Side-chain changes in a minibinder against a bacterial protein tyrosine phosphatase

Target phosphatase: MNSSYRVMFVCTGNTCRSPMAEGGLRKLLENRGIDNIEVFSSGTAAASGFPATAYAIEASRIWEADITGHHSRPLTAELIERADLILAMTPQHCYDIIRMLPEARGKIFLLKNFPAPGCEGEGIADPIGGSLDMYNQTFIEIGEELGRILPDIIARAGQKDAE

Starting binder, 71 residues: QSSREKIIKLIRRLMRIVLFIFFGGGSKDEQEEAEEVEPELLAEIEKSGSPSLSEIIRIVAKFLRRRFKKK

Predicted starting complex, target first:
């Protein structure tokens, strides 16, 4: 693939929500044999190099999404520029990304709003410090959104390939 | 809402997600079947009294894999 469509998920610490979203989307794409979409994630206040939390790994594993190789990374302008589509877990994440690089506004969306624009709406709550069942509930919520948005992601990836 | 109604709603959500992740979203007929919570599935989930969400997910996934014979 000479030109992959790049989807970035963004949360705060890049150890819970965004790695679960990344792993979930990667699994969906793998199961469909889709290889022209790359998925990654970062955090608005992330330290570099930390693994996903144990509960995020376990919740993802139930769905056969392996995130044991994940290492956290801070959100940067360079990552924003590299991404073709940016999906924020919450309104605050969405506003924080836009504040970092306002000219990228056109590719920044709140997950629960996508493909509709704007940062106002519902977010995905942070499960940090909660039970495995709270992480499972979070993965289910993310998975529902991934299923809803996948056709739009595929369509956008196809448009990039035709350019 | 009764405890049973909450469990049925959860099972329907999980069946849709299992179809998306493991079965490519399924056909229209498979999606319709996923809306129907069979008594055997409900009974299996209710058997332990207070199953964890992890246990419910595994039961639903196993049920759909057997019913639709998928990888």
């Amino acid at each position: 693939m000479n030109s992959s469509y790049r989807v970035m998920f963004v949360c705060t610490g890049n150890t819970c929500r965004s790695p679960m979203a990344e792993g979930g989307l990667r699994k969906l794409l793998e199961n469909r044999g889709i290889d022209n979409i790359e998925v990654f994630s970062s955090g608005t206040a992330a330290a570099s190099g930390f693994p996903a939390t144990a509960y995020a790994i376990e919740a993802s594993r139930i769905w056969e999404a392996d995130i044991t190789g994940h290492h956290s990374r801070p959100l940067t302008a360079e990552l924003i520029e590299r991404a073709d589509l940016i999906l924020a877990m919450t309104p605050q994440h969405c506003y924080d990304i836009i504040r970092m690089l306002p000219e990228a506004r056109g590719k920044i969306f709140l997950l629960k709003n996508f493909p509709a624009p704007g940062c106002e709406g519902e977010g995905i709550a942070d499960p940090i410090g909660g039970s495995l069942d709270m992480y499972n509930q979070t993965f289910i919520e993310i998975g529902e959104e991934l299923g809803r948005i996948l056709p739009d992601i595929i369509a956008r990836a196809g448009q990039k390939d035709a350019e | 809402q009764s405890s049973r109604e909450k469990i049925i709603k959860l099972i329907r959500r999980l069946m849709r997600i299992v179809l998306f992740i493991f079965f490519g979203g399924g056909s229209k007929d498979e999606q319709e079947e996923a809306e129907e919570v069979e008594p055997e599935l409900l009974a299996e989930i209710e058997k332990s009294g207070s199953p964890s969400l992890s246990e419910i997910i595994r039961i639903v996934a196993k049920f759909l894999r057997r019913r639709f014979k998928k990888k």

The site was a mostly helical surface of the target, with nonpolar Leu28, Ile62, Trp63 and Ile140 among polar residues such as Arg32, Glu64, Asp133, Asn136, Gln137 and Glu144. The binder met it mainly through its helices 1 and 4. All structures and binding effects described here were computed, and none was measured.

1. Changing glycine 24 to proline left the ranking about the same. In this binder loop, glycine had made a backbone hydrogen bond to the target's Arg32, whereas proline rested against Asn31 and Arg32. The new packing may have offset the lost bond, and the starting design remained the current lead.

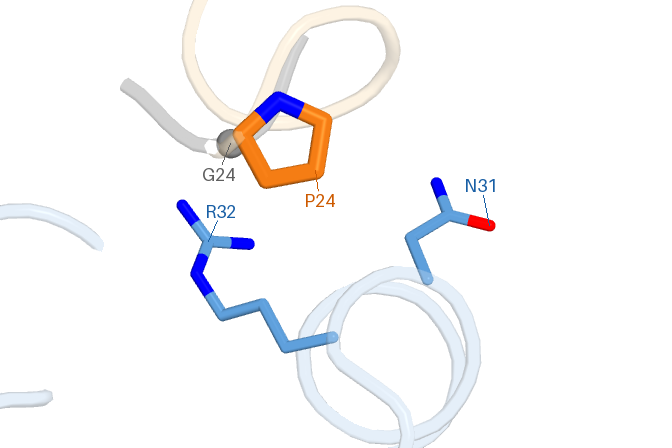
Glycine 24 to proline beside Asn31 and Arg32, with the old residue gray, the new one orange and target residues blue. Only one of the repeated predictions is pictured each time, with dashes for its possible hydrogen bonds; the text goes by what most predictions agree on, which may be fewer bonds.

2. With leucine 53 changed to glutamine, the design ranked worse. From helix 4, leucine had lain against the target's Asp133, Asn136, Gln137 and Ile140, with a backbone hydrogen bond to Asp133. Glutamine touched only Gln137, to which it hydrogen-bonded. The binder's Ser54 gained bonds to Asp133 and its Ile57 reached Ile140, but these apparently did not replace leucine's broad nonpolar contact.

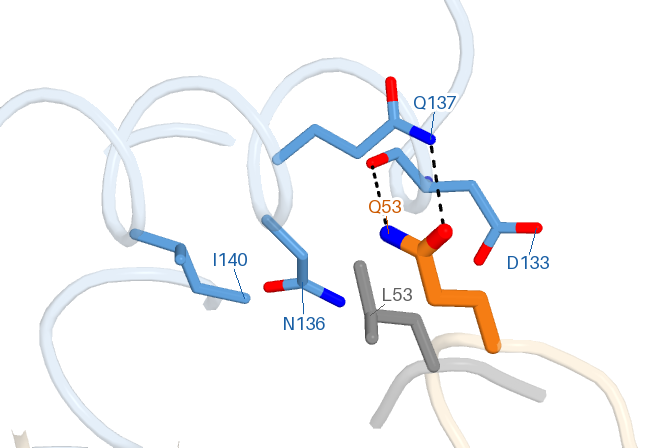
Leucine 53 to glutamine, with the target's Asp133, Asn136, Gln137 and Ile140.

3. Phenylalanine 22 to tyrosine, together with leucine 53 to histidine, ranked far lower. The phenylalanine in helix 1 had packed against the target's Trp63 and Glu64. Both replacements added polarity at packing positions, but the complex could not be modelled reliably, and their effects could not be separated.

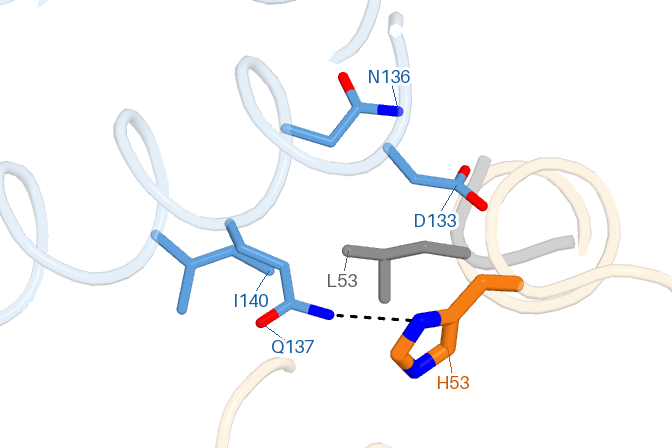
Leucine 53 to histidine, with the target's Asp133, Asn136, Gln137 and Ile140.

4. Combining isoleucine 17 to tyrosine with phenylalanine 20 to threonine was predicted to be strongly deleterious. In helix 1, Ile17 had contacted the target's Trp63, Ile140 and Glu144, while Phe20 had covered Gly147 and made a backbone hydrogen bond to Arg32. No dependable binding arrangement emerged. Crowding by tyrosine, lost coverage with threonine, or both could have been responsible.

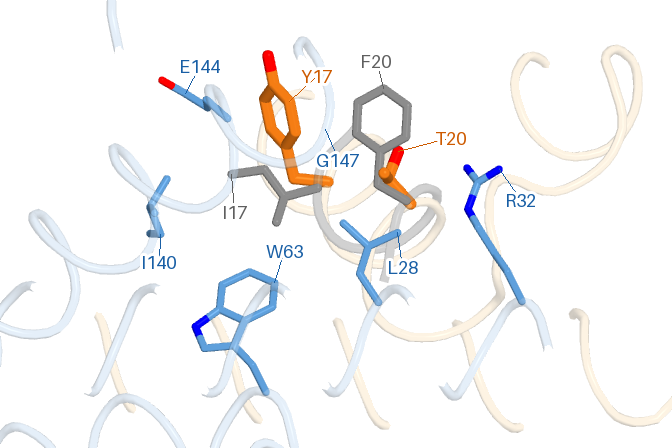
Isoleucine 17 to tyrosine and phenylalanine 20 to threonine, with the target's Leu28, Arg32, Trp63, Ile140, Glu144 and Gly147.

5. Isoleucine 57 to phenylalanine lowered the predicted affinity. This helix 4 isoleucine had fitted against the target's Ile62, Trp63 and Asn136. The new design's placement was too uncertain to read contacts from, though a rigid aromatic ring may have been too bulky for that space.

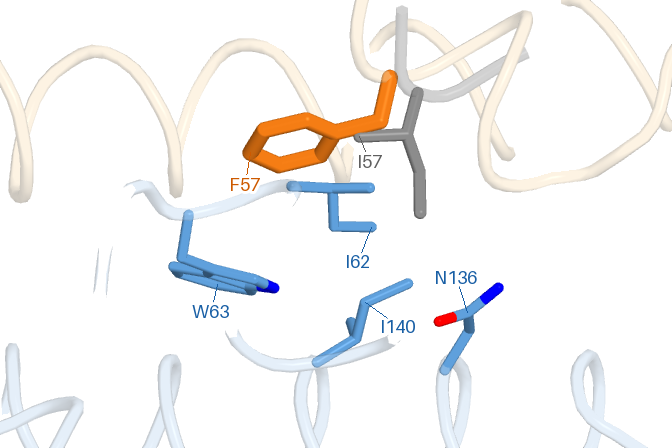
Isoleucine 57 to phenylalanine, with the target's Ile62, Trp63, Asn136 and Ile140.

6. Changing isoleucine 17 to leucine made the modelled interaction much stronger. Leucine kept the contacts with the target's Trp63 and Ile140 but lay against Gly143 instead of Glu144. The binder's Phe20 also reached Leu146, while its Gly24 lost the bond to Arg32. Leucine branches farther from the backbone than isoleucine, which probably let it settle into the space left by the target's glycine. This design became the current lead.

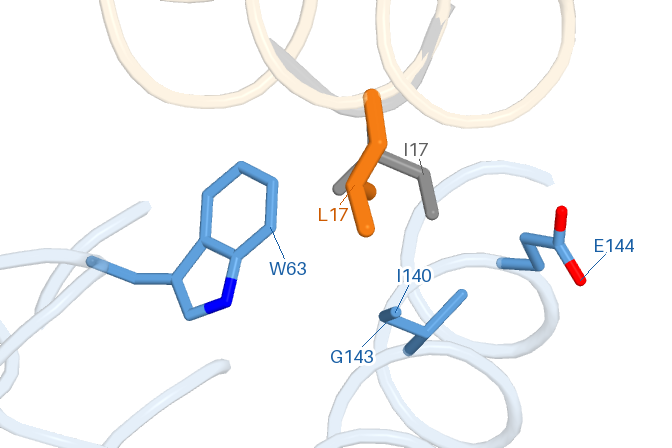
Isoleucine 17 to leucine, with the target's Trp63, Ile140, Gly143 and Glu144.

7. Glycine 24 to tryptophan ranked far worse than the current lead. Glycine had only grazed the target's Arg32, and tryptophan packed against it. However, the binder's Phe20 lost its packing with Arg32 and Leu146, although Ser54 gained hydrogen bonds to Asp133. Since proline had been tolerated earlier, the likelier problem was a large ring disturbing its neighbor.

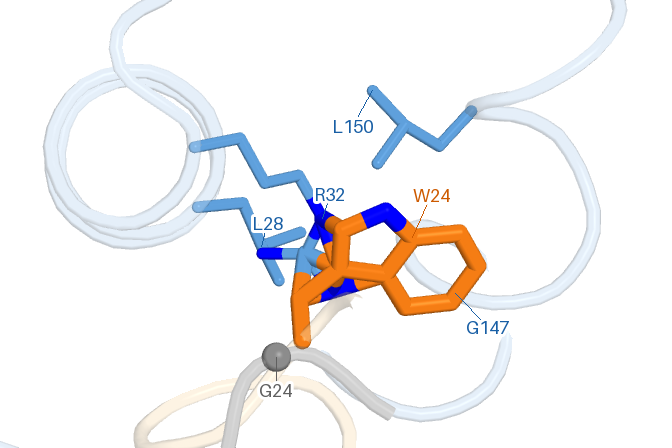
Glycine 24 to tryptophan, with the target's Leu28, Arg32, Gly147 and Leu150.

8. Predicted affinity was much lower after serine 52 to asparagine and leucine 53 to threonine. Loop position 52 merely brushed the target's Asp133 with either residue. Threonine added hydrogen bonds to Asp133 and Gln137 but gave up leucine's packing against Gln137 and Ile140. This echoed the glutamine result, suggesting that polar bonds were a poor exchange for nonpolar contact, although the asparagine may have contributed.

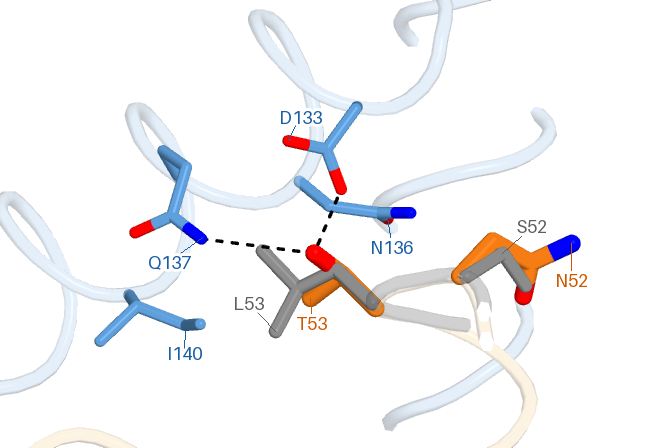
Leucine 53 to threonine and serine 52 to asparagine, with the target's Asp133, Asn136, Gln137 and Ile140.

9. The change of leucine 17 to alanine ranked far lower. The model no longer placed the binder with confidence. Alanine's methyl group was presumably too short to span the target's Trp63, Ile140 and Gly143 as leucine had.

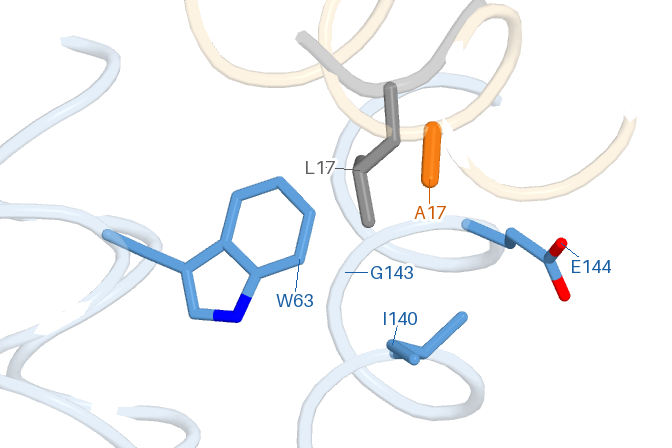
Leucine 17 to alanine, with the target's Trp63, Ile140, Gly143 and Glu144.

10. Serine 54 to methionine, paired with isoleucine 57 to glycine, greatly weakened the modelled interaction. Serine had hydrogen-bonded to the target's Asn136, and isoleucine had packed against Ile62 and Trp63. Methionine has no hydroxyl, and glycine both removes the side chain and tends to loosen a helix. Either could have mattered, and no trustworthy complex was available to inspect.

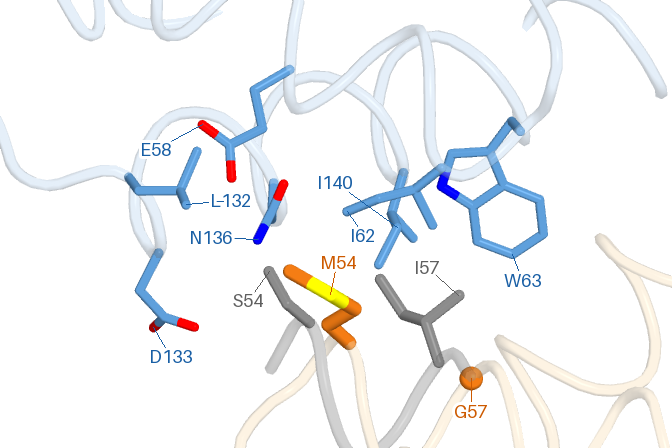
Serine 54 to methionine and isoleucine 57 to glycine, with the target's Glu58, Ile62, Trp63, Leu132, Asp133, Asn136 and Ile140.

11. Arginine 13 to glutamine was predicted to be deleterious. Arginine had formed a salt bridge from helix 1 to the target's Glu144. Glutamine hydrogen-bonded to that glutamate and packed against it and Ile140, so the loss probably reflected the missing positive charge.

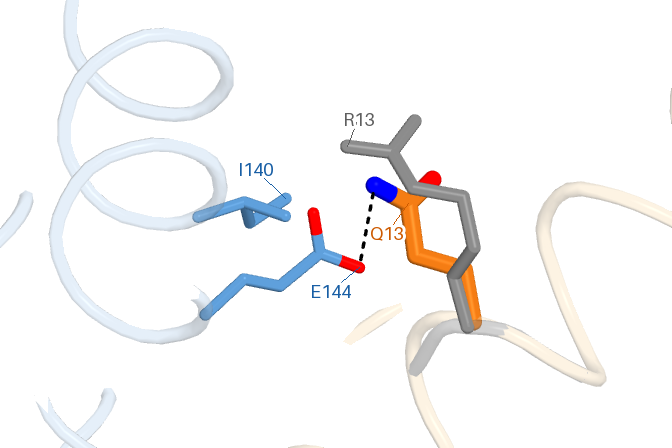
Arginine 13 to glutamine, with the target's Ile140 and Glu144.

12. The design carrying phenylalanine 20 to leucine and alanine 61 to lysine ranked better. Leucine kept the packing on the target's Leu28 and Gly147 and the backbone bond to Arg32, but shed phenylalanine's packing on Arg32, Leu146 and Leu150. In helix 4, where alanine had made no lasting contact, lysine formed a salt bridge with the target's Glu64 and a hydrogen bond to the backbone of Ile62. These new interactions offered a plausible explanation, but neither change was tested alone. Both were carried into the current lead.

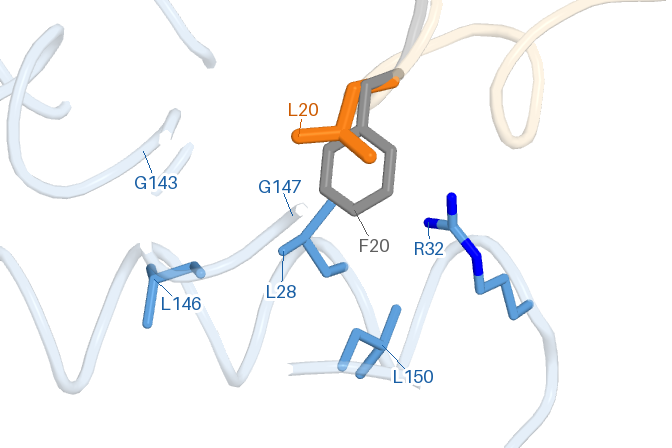
Phenylalanine 20 to leucine, with the target's Leu28, Arg32, Gly143, Leu146, Gly147 and Leu150.

13. Serine 50 to alanine was predicted to be neutral. Neither residue at this loop position touched the target consistently, so the hydroxyl had no interface role to lose. Serine stayed in the current lead.

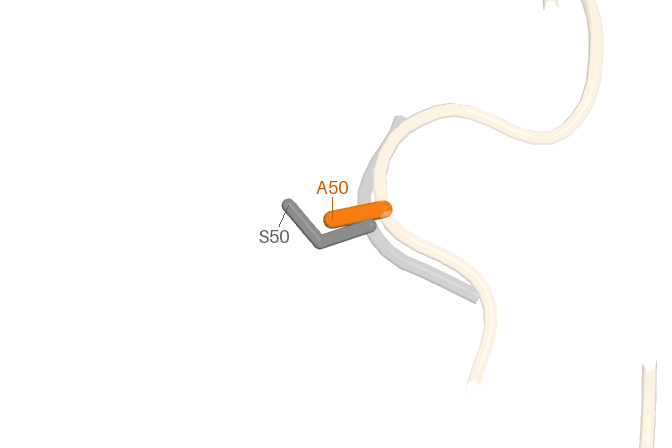
Serine 50 to alanine, with no target residue near enough to draw.

14. Changing lysine 6 to arginine barely affected the ranking. The change preserved a positive charge in helix 1, but neither side chain had a steady partner on the target. It was not kept.

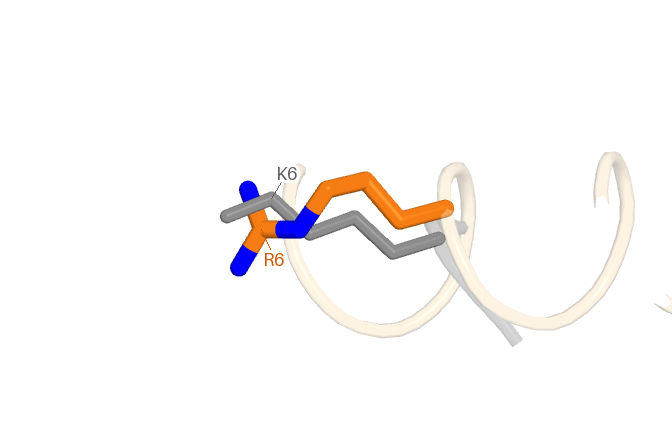
Lysine 6 to arginine, with no target residue near enough to draw.

15. Arginine 13 to asparagine, alongside isoleucine 57 to leucine, ranked far worse. The short, neutral asparagine hardly reached the target's Glu144, and the salt bridge was gone. Leucine held on to Ile62 and Trp63 but lost Asn136. The glutamine result made the lost charge a likely contributor, while leucine's share remained unknown.

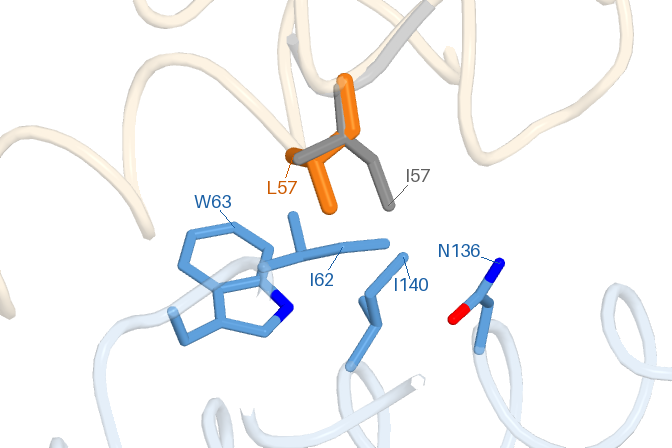
Isoleucine 57 to leucine, with the target's Ile62, Trp63, Asn136 and Ile140.

16. The modelled interaction got weaker when leucine 14 was changed to phenylalanine. From helix 1, leucine had touched both Trp63 and Ile140 of the target, whereas phenylalanine kept only Ile140. The binder's Leu53 also lost contact with Ile140, and its Ile57 with Asn136. The larger ring seemed to disturb the packing of helix 4 as well as its own.

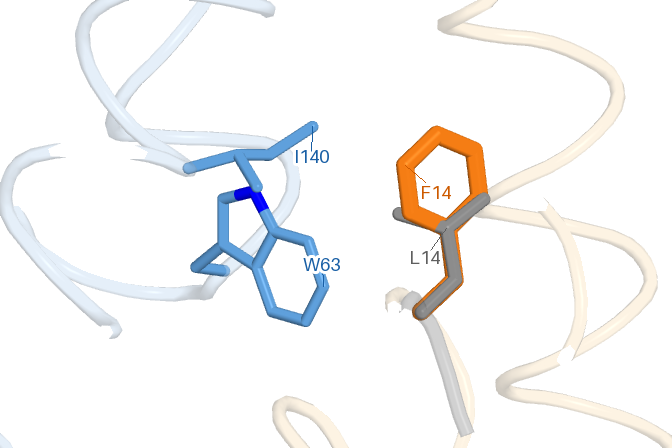
Leucine 14 to phenylalanine, with the target's Trp63 and Ile140.

17. Lysine 9 to alanine with aspartate 29 to glutamate left predicted affinity essentially unchanged. These positions, in helices 1 and 2, had no persistent contact with the target before or after. The current lead stood.

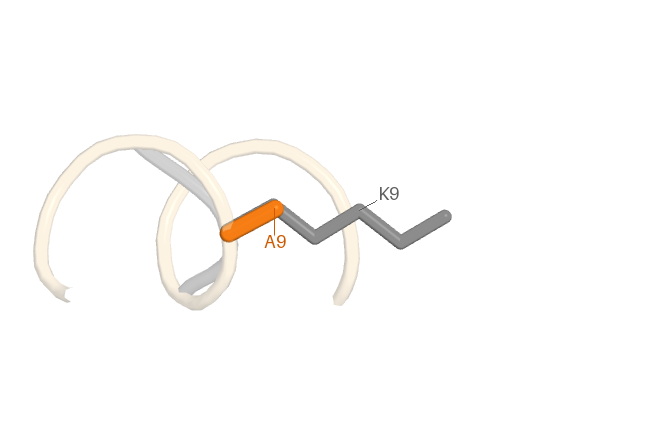
Lysine 9 to alanine, with no target residue near enough to draw.

18. Leucine 14 to asparagine ranked much lower. The polar amide scarcely met the target's Trp63 and Ile140. The binder's Leu53 gained contact with Ile62 but lost Asp133 and Gln137, and its Arg13 added a hydrogen bond to Gln137. Taken with the phenylalanine result, this suggested that position 14 needed both nonpolar character and a suitable shape.

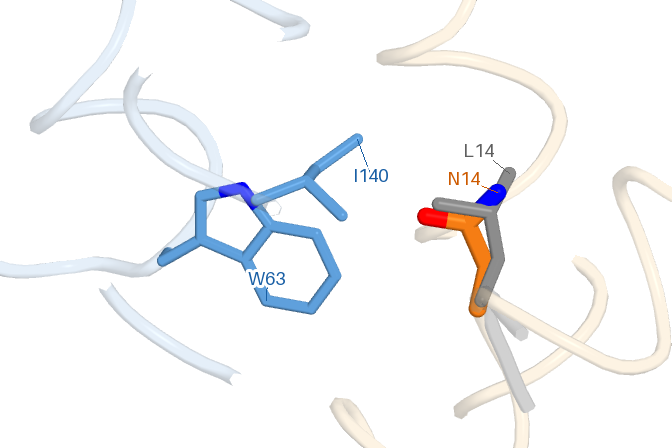
Leucine 14 to asparagine, with the target's Trp63 and Ile140.

The best design overall was design 12, which carried isoleucine 17 to leucine, phenylalanine 20 to leucine and alanine 61 to lysine. It ranked far better than the start, and its interface was predicted with confidence.

Final binder: QSSREKIIKLIRRLMRLVLLIFFGGGSKDEQEEAEEVEPELLAEIEKSGSPSLSEIIRIVKKFLRRRFKKK

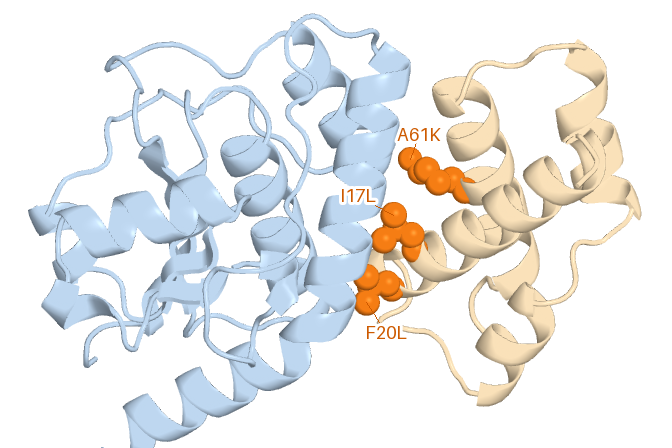
The final complex, with the target pale blue, the binder pale orange and side chains that differ from the start as orange spheres.

The predictions favored a closely fitted nonpolar core over the target's Trp63 and Ile140, built from the binder's Leu14, Leu17, Leu53 and Ile57. Leucine at 17 gave the clearest single gain. The binder's Val18, Ile21 and Phe22 also packed on Trp63, and Leu20 covered Leu28 and Gly147, although none was varied alone. Around this core, the predictions favored long, positively charged side chains facing the target's glutamates: Arg13 for Glu144 and, less directly tested, Lys61 and Arg65 for Glu64. The binder's Ser54 supplied a hydroxyl for Asn136, while the changes tried away from the interface made little difference. The predictions argued against aromatic bulk at binder positions 14, 24 and 57, polar residues at 14 and 53, a very small side chain at 17, and loss of the charge at 13.